User: The target is an Hpt domain protein from Bythopirellula.

Target sequence: MKSTYEASSVKQQHRTDMPDYDLNAALERLGGSRELLRDMIGFYLEDYTILLDRIEDAAEAGDPISLARSAHSLKGLASNFDATEVIEASDATTLAARKSVGLMPEKEIAALSHAASELAEHLQAELDDGEISE

Starting binder: SSDSEIVQKVRKKLDFLNKLRKILRSSDLSDSDRFKLRIDMIDKIRDILYINLGFDDFDDDVDPDDLDDDELKAADDLLDKYVKYIQSLLQ

All structures and binding outcomes here are predictions, with no experimental measurements behind them.

What happens on changing the binder's isoleucine 51 to serine and aspartate 56 to glutamate?

Model: Ile51, in helix 2, packs against the target's Asp47, Ile50 and Leu51, while the backbones of Ile51 and loop residue Asp56 hydrogen-bond to target Arg54 and Arg69, respectively. The design is predicted to bind more weakly. Both bonds survive, but small, polar serine loses the packing, the likely cost.

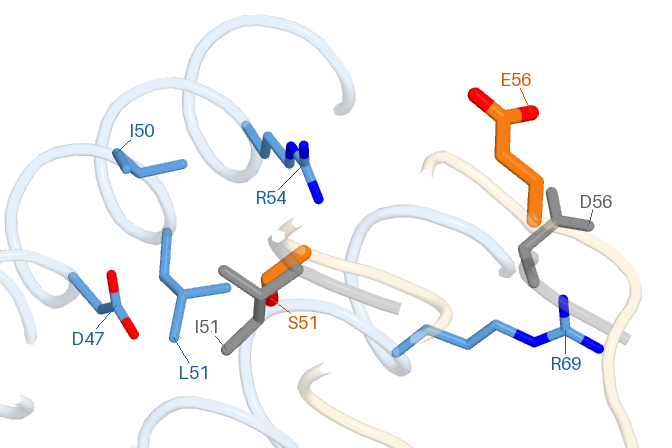
Isoleucine 51 to serine and aspartate 56 to glutamate, with old side chains gray, new ones orange, and target Asp47, Ile50, Leu51, Arg54 and Arg69 blue. Here and below, any dashes link polar atoms that lie close in one sampled model; a bond that most other predictions lack is treated as absent in the text.

User: What about aspartate 47 to asparagine with tyrosine 50 to tryptophan?

Model: In helix 2, binder Asp47 grazes target Ser73 and Leu77, while Tyr50 contacts target Leu51, Arg54, Arg69, Ser70 and Ser73. Predicted affinity is essentially unchanged. Asn47 hydrogen-bonds to Ser73, but tryptophan loses Leu51 and Ser73, so the effects may cancel.

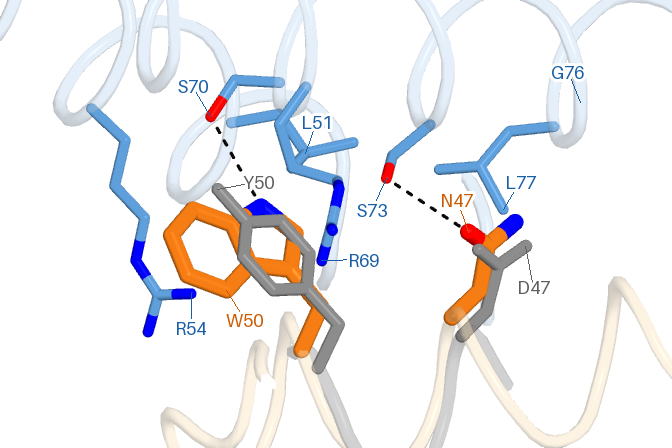
Aspartate 47 to asparagine and tyrosine 50 to tryptophan near target Leu51, Arg69 and Ser73.

User: And isoleucine 51 to valine with aspartate 61 to asparagine?

Model: Ile51 sits against target Asp47, Ile50 and Leu51; Asp61, in a loop, has no lasting contact. Predicted affinity decreases. Valine keeps the same partners and Asn61 gains none, so the contacts don't explain it.

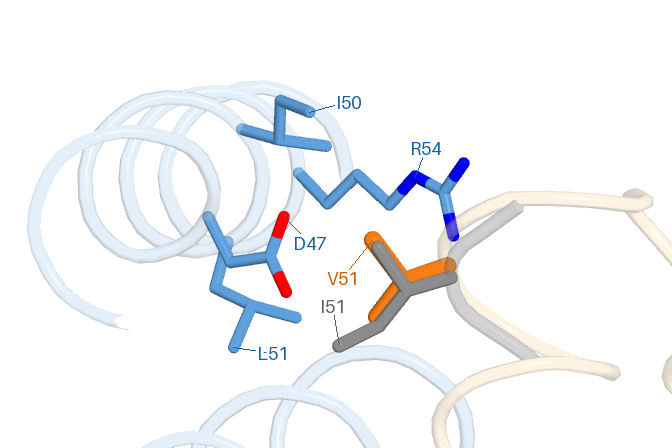
Isoleucine 51 to valine beside target Asp47, Ile50 and Leu51.

User: Lysine 9 to arginine and phenylalanine 16 to arginine?

Model: In helix 1, Lys9 touches target Glu46, and Phe16 lies against target Leu30, Leu36, Asp39, Met40 and Phe43. This is expected to be a much weaker binder. No reliable bound structure emerges, plausibly because charged Arg16 suits that largely hydrophobic patch poorly.

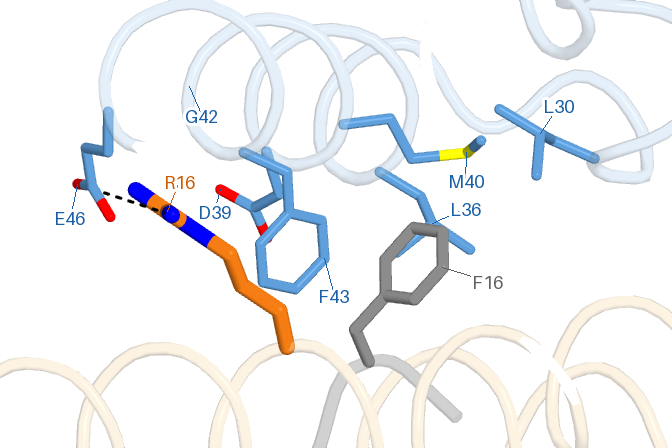
Phenylalanine 16 to arginine near target Leu36, Met40 and Phe43.

User: Isoleucine 23 to alanine and isoleucine 51 to leucine?

Model: Ile23, in helix 1, covers target Leu30 and Gly31; Ile51 meets target Asp47, Ile50 and Leu51. Binding is predicted to weaken. Alanine only brushes Leu30, the new leucine misses Ile50, and binder Tyr50 loses target Leu51. Binder Leu20 reaches Leu30, but apparently cannot compensate.

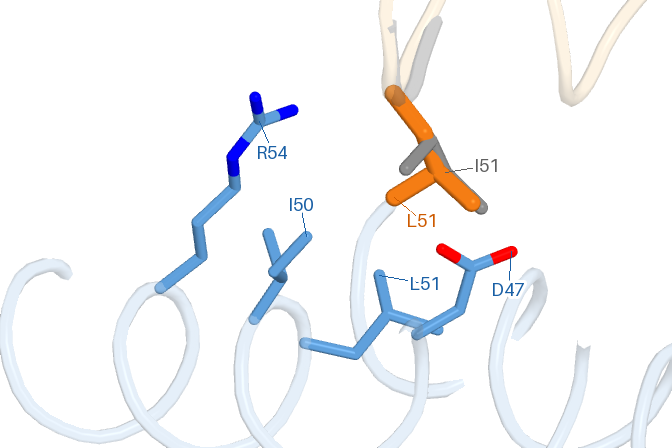
Isoleucine 51 to leucine beside target Asp47, Ile50 and Leu51.

User: Aspartate 40 to asparagine and aspartate 47 to asparagine?

Model: In helix 2, Asp40 has no stable partner and Asp47 just skims target Ser73 and Leu77. The design is predicted to bind much more tightly and becomes the working design, carrying both changes forward. Asn40 rests on target Asn80, and Asn47 hydrogen-bonds to Ser73's side chain and backbone. Neutral amides can donate hydrogen bonds and are easier to bury than carboxylates, which may explain the gain, though neither change is isolated.

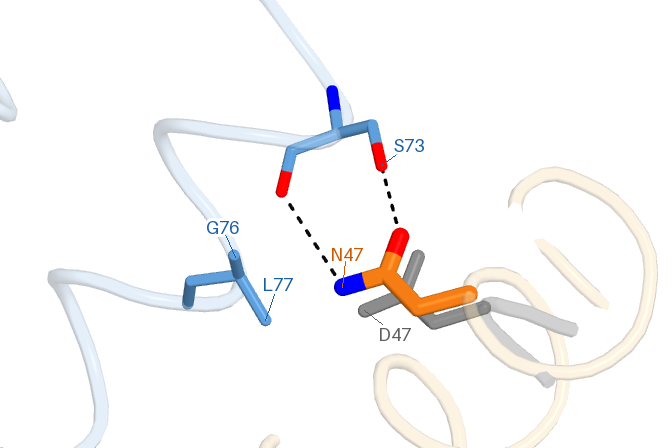
Aspartate 47 to asparagine near target Ser73, Gly76 and Leu77.

User: How about lysine 13 to isoleucine with aspartate 56 to arginine?

Model: Lys13, in helix 1, touches target Phe43 and forms a salt bridge with target Asp47; Asp56's backbone bonds to target Arg69. Predicted affinity decreases sharply. Ile13 keeps only Phe43, Arg56 detaches, and binder Asn47 loses Ser73. The missing salt bridge and repulsion from Arg69 could both contribute.

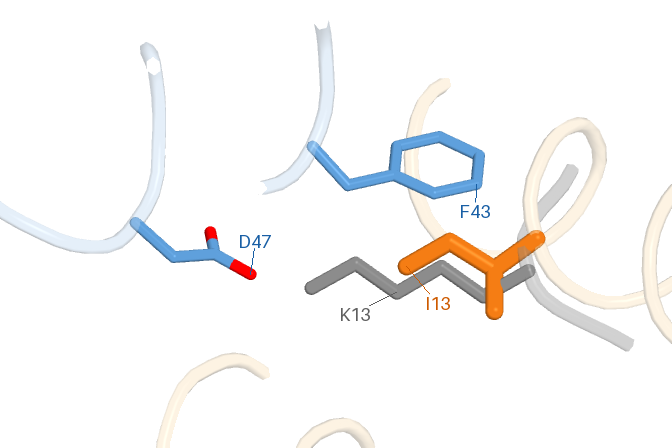
Lysine 13 to isoleucine beside target Phe43 and Asp47.

User: Lysine 13 to leucine and phenylalanine 16 to tyrosine?

Model: Lys13 pairs with target Asp47, and Phe16 now covers target Leu36, Asp39, Met40 and Phe43. A much weaker binder is expected. Tyrosine keeps those partners, but leucine cannot form the salt bridge, and binder Asn47 loses part of its hold on Ser73. Although binder Lys44 picks up target Asp47, this second setback suggests Lys13's charge matters.

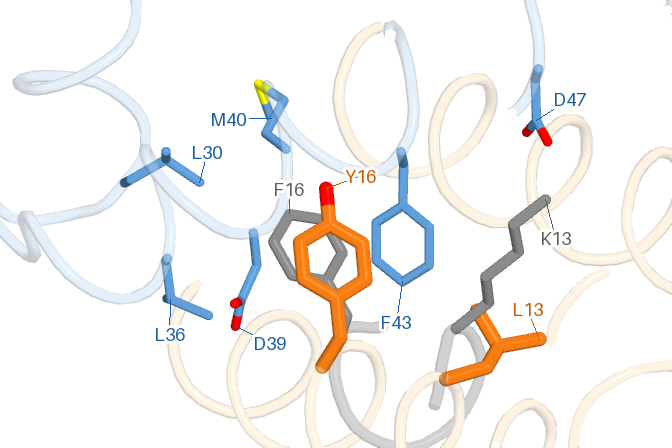
Lysine 13 to leucine and phenylalanine 16 to tyrosine near target Leu36, Met40, Phe43 and Asp47.

User: Lysine 44 to serine and isoleucine 51 to lysine?

Model: Lys44, in helix 2, has no consistent partner in the working design; Ile51 contacts target Asp47, Ile50, Leu51 and Arg54. The design is predicted to bind far more weakly. Ser44 touches nothing, while Lys51 gains a salt bridge to Asp47 but loses Leu51 and Arg54. Binder Asn47 and Tyr50 also shed contacts, suggesting that a charge here unsettles its neighbors.

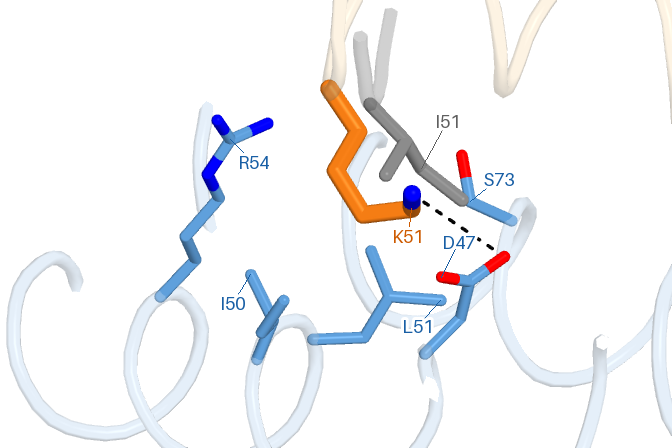
Isoleucine 51 to lysine near target Asp47, Leu51 and Arg54.

User: Aspartate 31 to glutamate and aspartate 43 to phenylalanine?

Model: In helix 2, Asp31 makes no lasting contact and Asp43 touches target Gly76. Predicted affinity increases, and both changes join the working design. Binder Phe43 spreads across target His72, Lys75 and Gly76, and binder Arg46 gains a hydrogen bond to Ser73. Glycine probably leaves room for the ring, a likelier contributor than Glu31, which still has no partner.

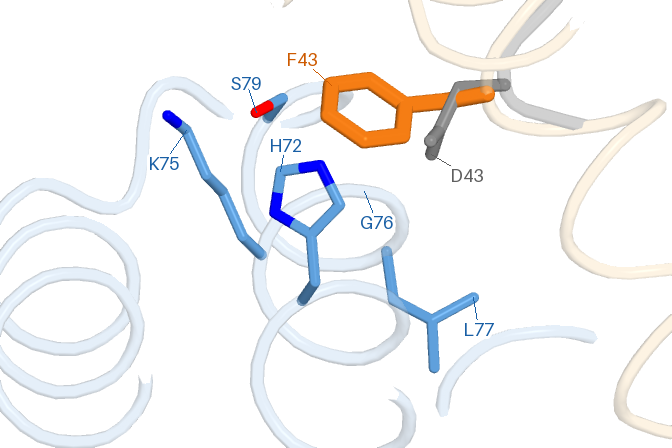
Aspartate 43 to phenylalanine near target His72, Lys75 and Gly76.

User: Phenylalanine 16 to alanine and methionine 41 to isoleucine?

Model: Phe16 covers target Leu36, Asp39, Met40 and Phe43; Met41, in helix 2, has no regular contact. This is expected to be a weaker binder. Ala16 reaches only Phe43 and Ile41 adds nothing, so the uncovered hydrophobic patch is probably responsible.

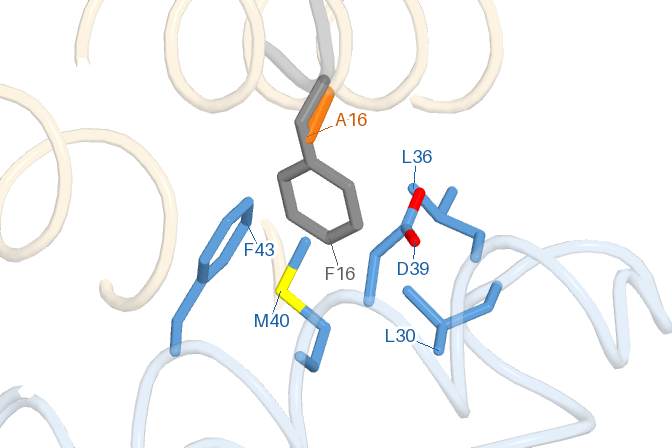
Phenylalanine 16 to alanine near target Leu36, Met40 and Phe43.

User: Lysine 44 to alanine and phenylalanine 58 to leucine?

Model: Lys44 now touches target Phe43, while loop residue Phe58 has no stable partner. Predicted affinity stays about level, and the working design stands. Neither replacement holds a contact, suggesting these side chains contribute little.

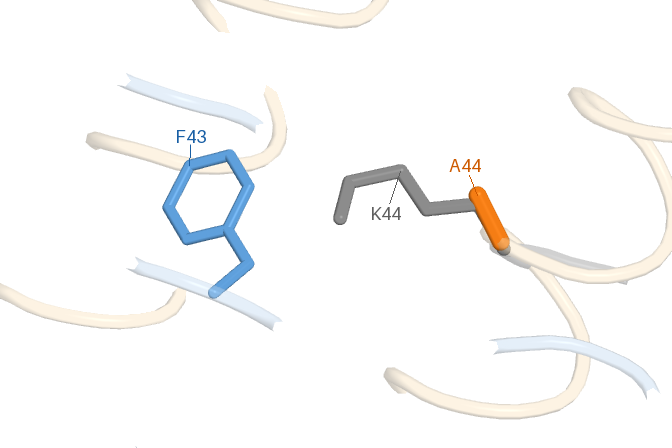
Lysine 44 to alanine beside target Phe43.

User: Phenylalanine 16 to serine and aspartate 56 to glutamate?

Model: Phe16 lies on the patch around target Met40, and Asp56's backbone bonds to target Arg69. Weaker binding is predicted. Glu56 keeps that bond. Ser16 hydrogen-bonds to target Asp39 but abandons Leu36 and Met40, and binder Arg46 loses His72 and Ser73. One polar bond seemingly cannot replace the ring's packing.

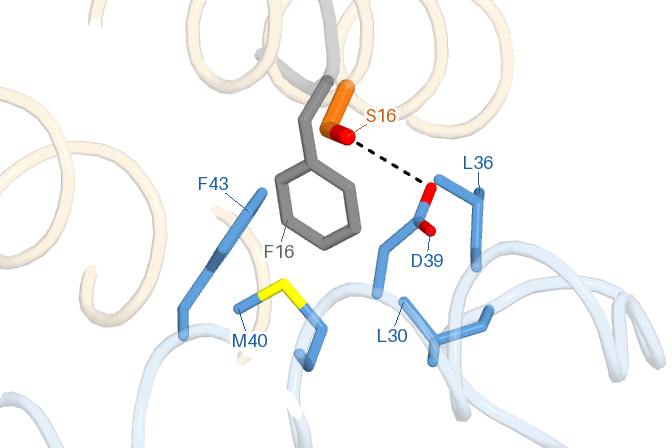
Phenylalanine 16 to serine near target Leu36, Asp39 and Met40.

User: Lysine 19 to arginine and aspartate 63 to tyrosine?

Model: Lys19, in helix 1, leans on target Leu36; loop residue Asp63 hydrogen-bonds to target His72. Predicted affinity decreases. Arg19 gains a salt bridge to target Glu35, and Tyr63 bonds to target Arg98 instead of His72. Binder Phe43 loses Lys75, and binder Arg46 loses His72 and Ser73, which may outweigh those gains.

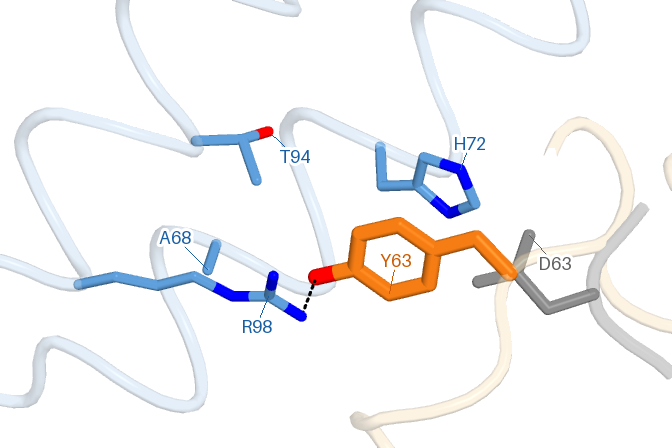
Aspartate 63 to tyrosine near target His72 and Arg98.

User: Lysine 12 to valine and aspartate 63 to arginine?

Model: Lys12, in helix 1, touches target Phe43, and Asp63 bonds to target His72. The design is predicted to bind more weakly. Valine keeps Phe43. Arg63 pairs with target Asp91, but loses the His72 hydrogen bond and sits near positively charged Lys75 and Arg98, probably a poor trade.

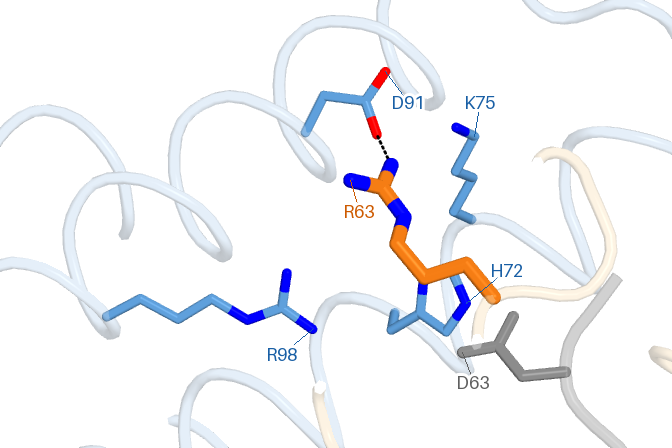
Aspartate 63 to arginine among target His72, Lys75, Asp91 and Arg98.

User: Lysine 36 to histidine and tyrosine 50 to phenylalanine?

Model: Lys36, in helix 2, pairs with target Asp82 but lies against like-charged Arg29. Tyr50 packs on target Leu51, Arg54, Arg69, Ser70 and Ser73, and hydrogen-bonds to Ser70. Predicted affinity hardly moves, so neither change is kept. His36 sheds both attraction and repulsion. Phe50 keeps the packing without the Ser70 bond, suggesting the ring matters more than the hydroxyl.

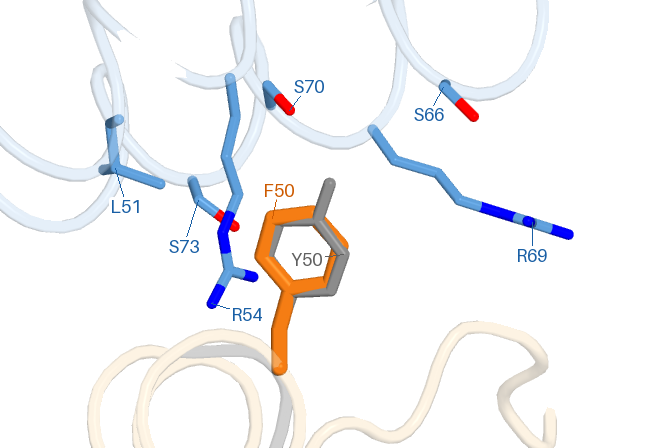
Tyrosine 50 to phenylalanine near target Leu51, Arg69, Ser70 and Ser73.

User: Which design is best overall, and what does this target want?

Model: The best is the working design, with aspartate 31 to glutamate, aspartate 40 to asparagine, aspartate 43 to phenylalanine and aspartate 47 to asparagine. Its modelled interface is confident, and it is predicted to bind much more tightly than the starting binder.

Final sequence: SSDSEIVQKVRKKLDFLNKLRKILRSSDLSESDRFKLRINMIFKIRNILYINLGFDDFDDDVDPDDLDDDELKAADDLLDKYVKYIQSLLQ

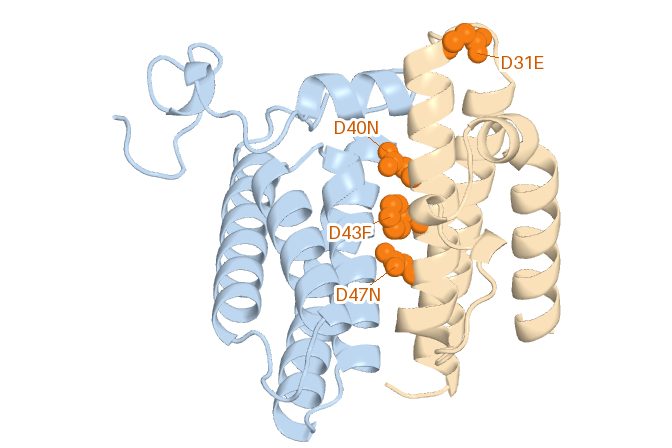
The final complex, with the target pale blue, the binder pale orange and changed side chains as orange spheres.

Because the changes come in pairs, individual roles are inferred. On binder helix 1, the predictions favor phenylalanine at 16 against target Leu36, Met40 and Phe43, and a positive side chain at 13 for target Asp47.

On helix 2, they favor neutral amides at 40 and 47, facing target Asn80 and Ser73, and an aromatic ring at 43 over target Gly76. Position 50 suits an aromatic ring too, and 51 favors isoleucine against target Ile50 and Leu51. In the loop, aspartate at 63 suits target His72. Positions 44 and 58 appear tolerant.

The predictions argue against small or charged residues at 16, replacing Ile51 even conservatively, hydrophobic residues at 13, and arginine at 56 or 63 near the target's positive charges. They also discourage gaining a salt bridge at the expense of packing or the hydrogen bonds to target Ser73.